# Nanobody designs against the C2 domain of human C2 domain-containing protein 3

The target C2 domain: EPATVTISTPRLWLPIHCVLLAGHNHIHKNTYCYLRYKFYDHEAFWTPLKKPKESVNKKQIMVTFKASKRAEVTRGPSLLWYFREERLEIQVWRAYGNDSVERPHQTDSWIGSAYVDLARLGERSARTLTV

The starting nanobody, numbered sequentially like the target: QVQLQESGGGLVQAGGSLRLSCATSTHISSNTPMAWFRQAPGKEREFVAVLGSSGGATDYANSVKNRFTISRDNAKNTVYLQMNSLKPEDTAVYYCAALGSGFSLRSRRSYSNWGQGTQVTVSS

Structure prediction before any mutation:
Amino acid sequence: EPATVTISTPRLWLPIHCVLLAGHNHIHKNTYCYLRYKFYDHEAFWTPLKKPKESVNKKQIMVTFKASKRAEVTRGPSLLWYFREERLEIQVWRAYGNDSVERPHQTDSWIGSAYVDLARLGERSARTLTV
Amino acid sequence: QVQLQESGGGLVQAGGSLRLSCATSTHISSNTPMAWFRQAPGKEREFVAVLGSSGGATDYANSVKNRFTISRDNAKNTVYLQMNSLKPEDTAVYYCAALGSGFSLRSRRSYSNWGQGTQVTVSS
Repeated sequence: EPATVTISTPRLWLPIHCVLLAGHNHIHKNTYCYLRYKFYDHEAFWTPLKKPKESVNKKQIMVTFKASKRAEVTRGPSLLWYFREERLEIQVWRAYGNDSVERPHQTDSWIGSAYVDLARLGERSARTLTV
Repeated sequence: QVQLQESGGGLVQAGGSLRLSCATSTHISSNTPMAWFRQAPGKEREFVAVLGSSGGATDYANSVKNRFTISRDNAKNTVYLQMNSLKPEDTAVYYCAALGSGFSLRSRRSYSNWGQGTQVTVSS
């Protein structure tokens, strides 16, 4: 039974230390972030690089990705088990520059992960996961 | 070729502490996530902890959270697992590993370079 799941990742808030170089107290000017995740049996996806923006109190950063991914799936027992038993791991990575064609690059750093509950997607009316 | 060698295992009484070390090759990037897994007799290797860069992101299995600490010292090319408040249930062979081409940081199948393991035995 074919279906489409849309994963939206509009923006992310992180503590500022997640993007600082060791021993530094400010963000390097060429710092970018991207998200990377693998949904069910699909290939890993990563967002375009986006620059972090410091919050007014300088304790957090915000990154606006405005990214979504449509995943075509066949509803069935395996997919329903996946939604119930697994969580979507959304990895946050730091990168420098904008020229790599494959991610993660050897100079990229993993700076955190979020795990998102998928149980609602098992309901027939649910088609979109916004993180 | 990447080489990983664990050390620091042994016999310890419940409530005790051990620090495991994993010597890493100079060819492993300081940004490559490094993990510890463990395998008790008759069980599959299970995730214990993962660390990104030095002082960077960490993640832990629920069973060891707040008791174990993963760290790395890039000057010494060594990854550590500090294990405190040890329980008999922590008895296992502990393996360190470097992330390969897989996606999930908690999955053993994501890691392509493994050490030989070091035995940790916690007596009651």

All structures and effects here are computed rather than measured, with each outcome resting on how favorable a predicted interface looks.

1. We begin with the starting nanobody as our reference and make the changes Ser29→Gly, Phe103→Tyr and Arg106→Phe. Predicted affinity falls sharply. In the reference, Ser29 in CDR1 hydrogen-bonds to the target's Gln106 backbone. In CDR3, Phe103 lies against the target's Arg36, Tyr37 and Lys38, and Arg106 hydrogen-bonds to its Tyr115. Glycine and phenylalanine cannot make those side-chain bonds, but the new complex is too uncertain to show which change matters.

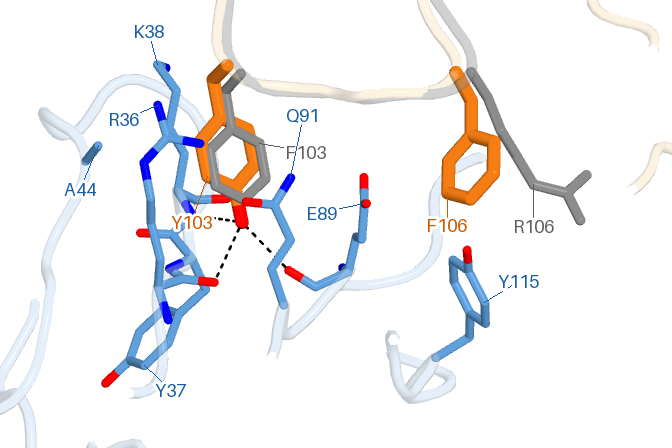
Phe103→Tyr and Arg106→Phe are shown with the target's Arg36, Tyr37, Lys38 and Tyr115, with old side chains in gray, new ones in orange and target residues in blue. The close-ups each come from a single predicted structure, whose polar contacts are dashed; the text follows the consensus of the predictions, so the two can differ.

2. Next come Asn31→Arg, Ala57→Met and Leu105→Arg, and the predicted effect is strongly negative. The reference's Asn31 hydrogen-bonds to the target's Ser109, while Ala57 and Leu105 both rest on its Trp110. No reliable binding arrangement emerges for this design. Longer side chains may crowd these sites, and arginine brings charge to an aromatic surface that leucine covered.

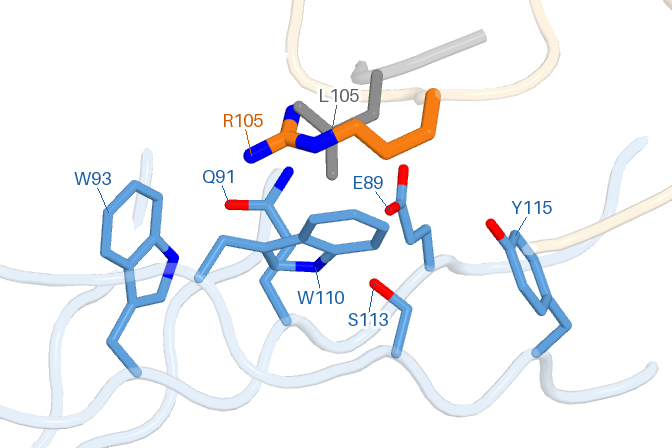
Leu105→Arg is shown with the target's Glu89, Gln91 and Trp110.

3. With Asn31→Asp, Leu51→Ile and Leu105→Glu, the nanobody is predicted to bind much more weakly. Again it cannot be placed with confidence. Leu51, in CDR2, only grazes the target in the reference, so suspicion falls on the new acids. Asp31 would sit near the target's Asp108, and Glu105 would replace a hydrophobic contact with its Trp110.

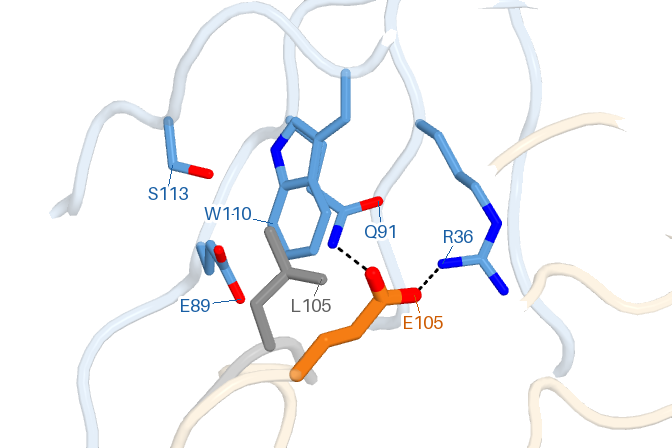
Leu105→Glu is shown with the target's Glu89, Gln91 and Trp110.

4. The combination Pro33→Val, Gly56→Tyr and Leu99→Gly is expected to help. Val33 settles against the target's Trp110, which proline only brushed, and Tyr56 gives CDR2 a new contact with its His17. Position 99 makes no lasting contact either way, though glycine may free CDR3 to adjust. Elsewhere, Asn31 loses its bond to the target's Ser109 and Phe103 gives up some packing, but Ser30 gains hydrogen bonds to the backbone of the target's Gln106 and Thr107. The credit is shared, and this design becomes the reference.

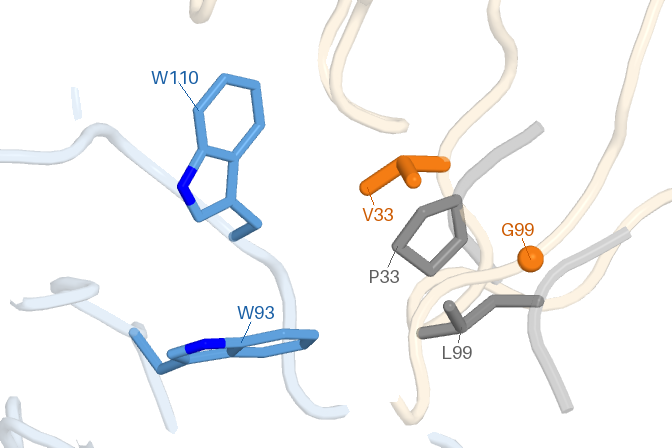
Pro33→Val and Leu99→Gly are shown with the target's Trp93 and Trp110.

5. Now we take Val33→Pro, Ser54→Asp and Gly99→Leu. Predicted affinity drops a long way. Asp54 forms a salt bridge with the target's Arg94, but Pro33 mostly loses touch with its Trp110, and Ser30's new bonds disappear. Since Tyr56 is still present, this suggests that Val33, Gly99 or both support CDR1's grip, although Asp54 could also be disturbing it.

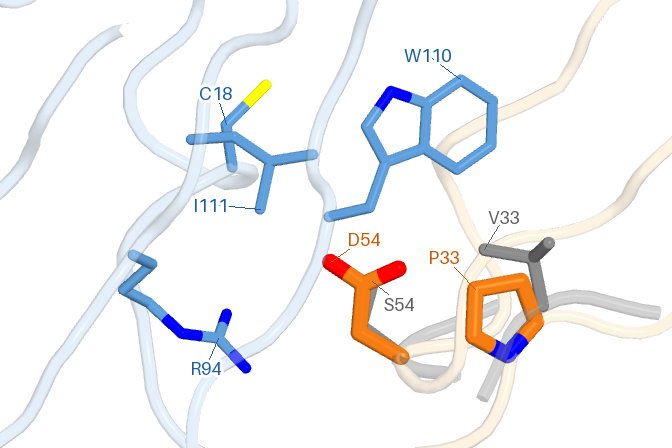
Ser54→Asp and Val33→Pro are shown with the target's Arg94 and Trp110.

6. Ser29→Tyr, Leu105→Arg and Arg106→Thr together are predicted to be highly deleterious. Ser29 has little contact to lose in the reference, whereas Leu105 lies against the target's Glu89 and Trp110, and Arg106 against its Tyr115. Threonine would remove a positive charge near the target's Arg87, but also shorten that packing side chain. The modelled placement is unreliable, as in both earlier designs with a charge at position 105.

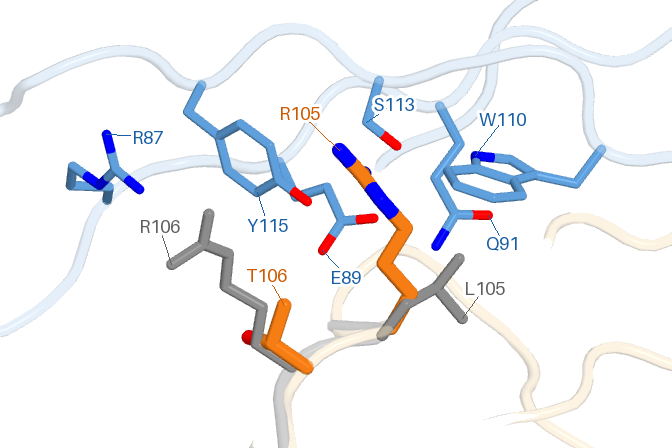
Leu105→Arg and Arg106→Thr are overlaid on the reference pose, with the target's Arg87, Glu89, Trp110 and Tyr115.

7. For Asn31→Leu, Val50→Trp and Tyr56→Thr, the predicted effect is negative and large. The reference's Asn31 hydrogen-bonds to the target's His105 backbone, which a leucine side chain cannot do. Val50 already touches the target's Trp110, so tryptophan may not fit, and threonine may fall short of its His17. Without a trustworthy complex, these remain guesses.

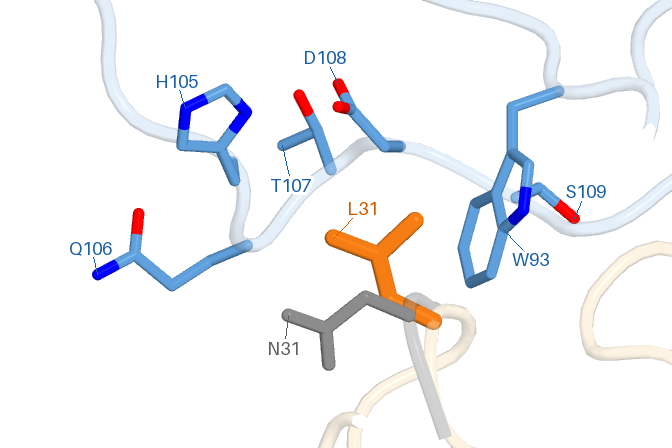
Asn31→Leu is overlaid on the reference pose, with the target's His105, Gln106 and Asp108.

8. The changes Ser30→Ala, Asn31→Asp and Ala57→Asp are expected to hurt badly. The prediction settles on no clear arrangement, so we reason from the reference. Alanine lacks the hydroxyl with which Ser30 bonds to the backbone of the target's Gln106, Thr107 and Asp108. Asp31 would bring like charge toward that Asp108, and Asp57 would put an acid against the target's hydrophobic Trp110 and Ile111.

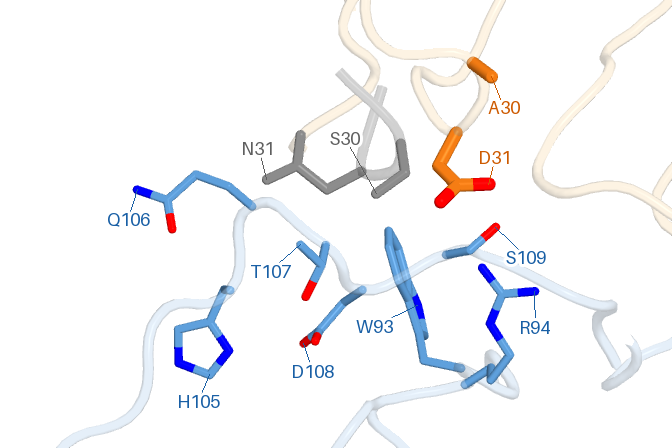
Asn31→Asp and Ser30→Ala are overlaid on the reference pose, with the target's loop from His105 to Asp108.

9. Here we have Val50→Leu, Leu105→Ile and Arg106→Asn, and predicted affinity falls steeply. Leu50 and Ile105 keep their predecessors' contacts, including the target's Trp110. Asn106, however, hardly reaches the target's Tyr115, and the nanobody's Asp59 loses both its hydrogen bond and its packing there. Uncovering that tyrosine is a plausible cost, though the altered hydrophobic shapes may contribute.

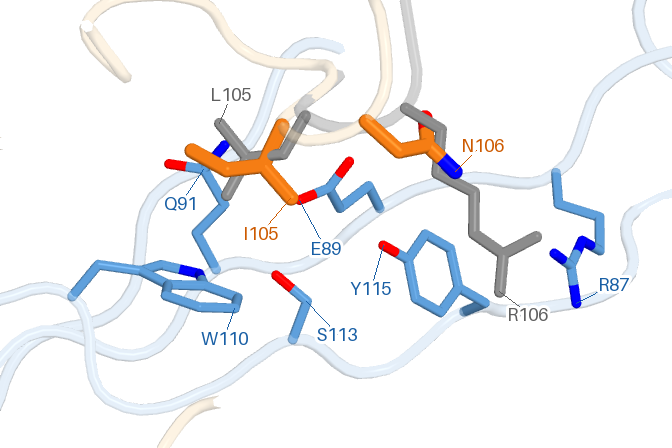
Leu105→Ile and Arg106→Asn are shown with the target's Glu89, Trp110 and Tyr115.

10. A design carrying Ser30→Ile, Leu51→Ile and Ser104→Asp is predicted to bind far more weakly. Ile30 makes no stable contact where serine bonded to the target's backbone, and neighboring Asn31 loses part of its hold on the same loop. Position 51 stays marginal, and Asp104 finds no partner. The loosening of CDR1 is the likeliest explanation.

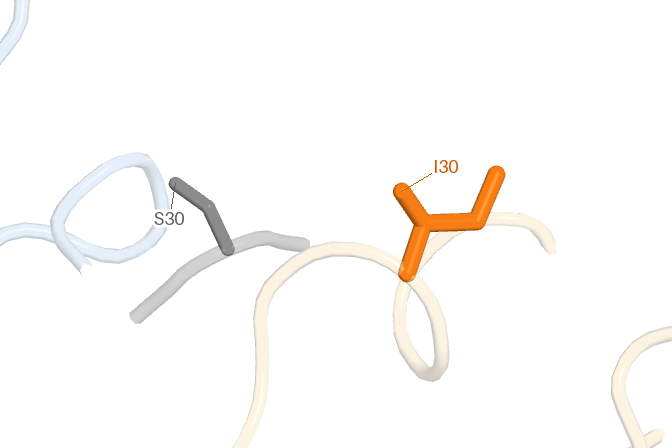
Ser30→Ile is shown with the old binder overlaid on the new pose and no target residue close enough to draw.

11. We turn to Asn31→Tyr, Asp59→Glu and Ser104→Asp, whose predicted effect is negative. Tyr31 lies along the target's Pro104, His105 and Gln106 but gives up the bond to the His105 backbone. Glu59 touches the target's Trp110 and Tyr115 without aspartate's hydrogen bond. Asp104 sits near the target's Glu86 and Glu89, where repulsion is likely. The extra packing apparently does not repay these costs.

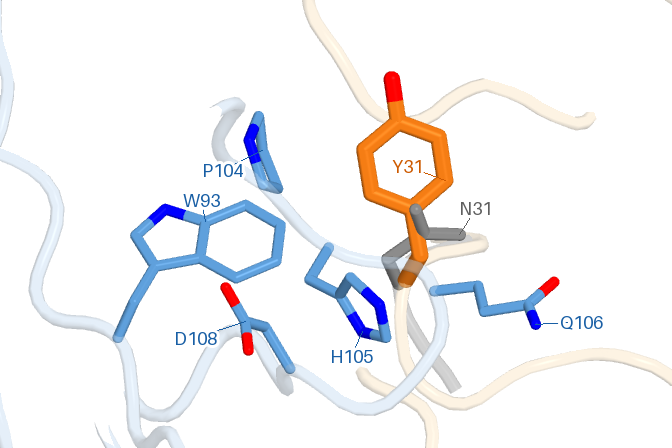
Asn31→Tyr is shown with the target's Pro104, His105, Gln106 and Asp108.

12. Tyr56→Gly, Ser101→Lys and Gly102→Pro are predicted to be very deleterious as a set. Lys101 gains a salt bridge to the target's Asp108 and a hydrogen bond to its Tyr34. But Pro102, which has no backbone NH, loses glycine's bond to the target's Arg36, and Gly56 gives up its His17. Val33 also slips off the target's Trp110. These losses seem to outweigh what lysine adds.

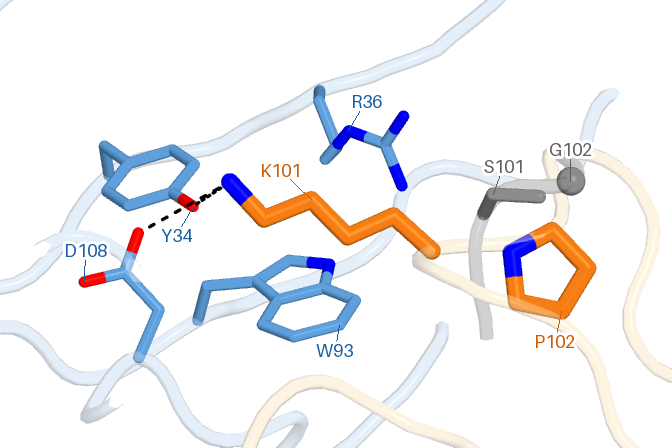
Ser101→Lys and Gly102→Pro are shown with the target's Tyr34, Arg36, Trp93 and Asp108.

13. When we make Ser30→Tyr, Val33→His and Tyr56→Leu, predicted affinity falls greatly. His33 contacts the target's Trp93 and Trp110, and Leu56 its Pro15, His17 and Cys18, so both find more partners. Yet Tyr30 loses serine's backbone bonds, and Asn31 again partly lets go. As with isoleucine, a bulky residue at position 30 seems to unseat CDR1.

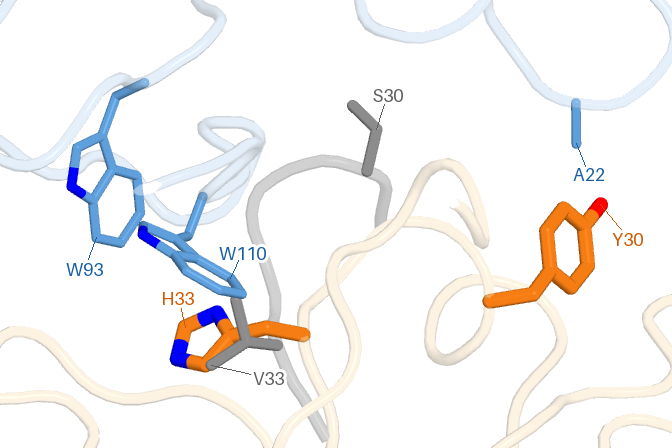
Ser30→Tyr and Val33→His are shown with the old binder overlaid on the new pose, alongside the target's Ala22, Trp93 and Trp110.

14. Consider Tyr56→Ala, Asp59→Ala and Gly102→Ser. This design is expected to bind more weakly. Ser102 preserves glycine's backbone bonds to the target's Arg36 and Gln91, so the alanines are the more likely cause. Ala56 scarcely reaches the target's His17, and Ala59 loses its Tyr115, although the nanobody's Arg106 picks up a hydrogen bond there.

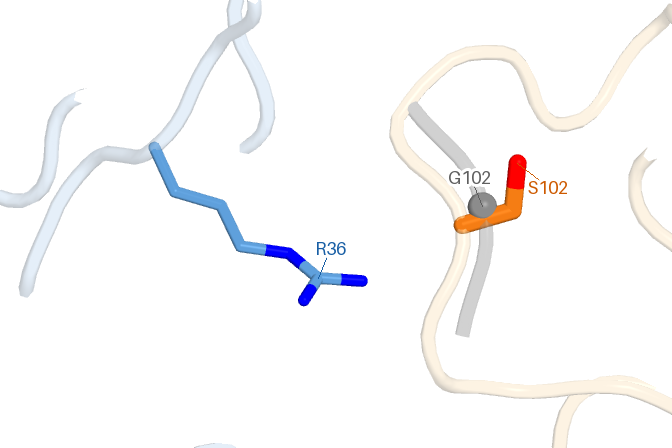
Gly102→Ser is shown with the target's Arg36.

15. The changes Ser54→Asn, Ser101→Thr and Ser104→Lys are predicted to be beneficial. Each replaces a serine that had little contact. Asn54 hydrogen-bonds to the backbone of the target's Cys18. Thr101 takes over Gly100's backbone bond to the target's Arg36 and touches its Pro104. Lys104 forms a salt bridge with the target's Glu86, on the acidic patch where aspartate met like charge. Any of these may contribute, and we keep them all.

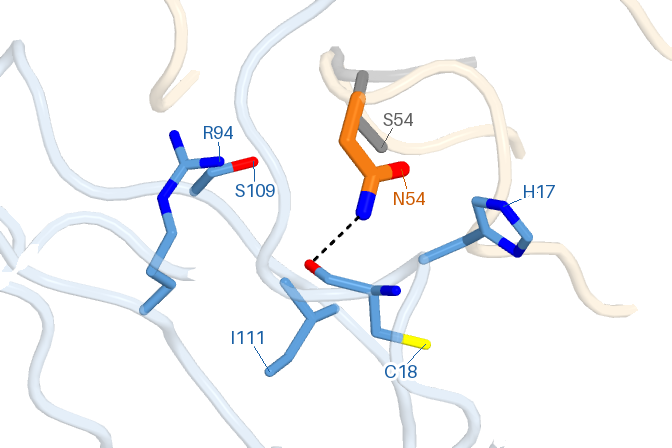
Ser54→Asn is shown with the target's His17, Cys18 and Arg94.

Design 15 is the best overall, with a confidently modelled interface and much higher predicted affinity than the start. It carries Pro33→Val, Ser54→Asn, Gly56→Tyr, Leu99→Gly, Ser101→Thr and Ser104→Lys.

Its sequence is: QVQLQESGGGLVQAGGSLRLSCATSTHISSNTVMAWFRQAPGKEREFVAVLGSNGYATDYANSVKNRFTISRDNAKNTVYLQMNSLKPEDTAVYYCAAGGTGFKLRSRRSYSNWGQGTQVTVSS

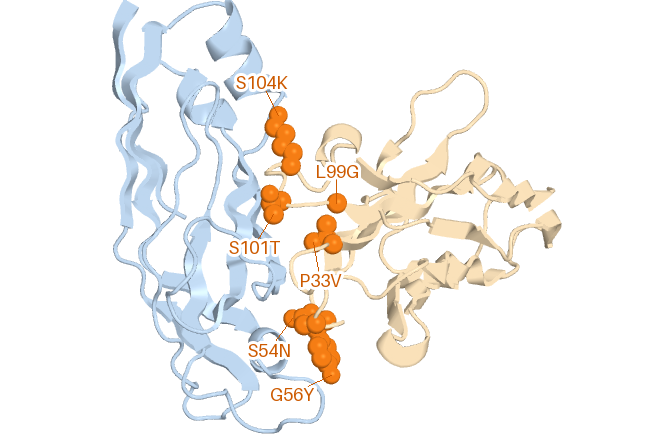
The final complex is shown with the target in pale blue, the nanobody in pale orange and the side chains that differ from the start as orange spheres.

So what does this target want? Because the changes came in groups, each preference is an inference. The predictions favor compact hydrophobic side chains around the target's Trp110, supplied by Val33, Val50, Ala57 and Leu105. They favor small polar residues, Ser30 and Asn31, to bond with the backbone of the target's loop from His105 to Asp108. In CDR2, Asn54 and Tyr56 extend the interface to the target's Cys18 and His17, while Asp59 joins Arg106 of CDR3 in covering its Tyr115.

Along CDR3, the predictions favor Thr101 and Gly102 for backbone bonds to the target's Arg36, the aromatic Phe103 against its Arg36 to Lys38 stretch, and a positive Lys104 facing its Glu86. They disfavor charge at nanobody position 105, acids at 31, 57 and 104, bulk at 30, proline at 102, and shorter side chains at 56, 59 and 106. Above all, they favor adding contacts while keeping the existing hydrogen bonds to the target's backbone.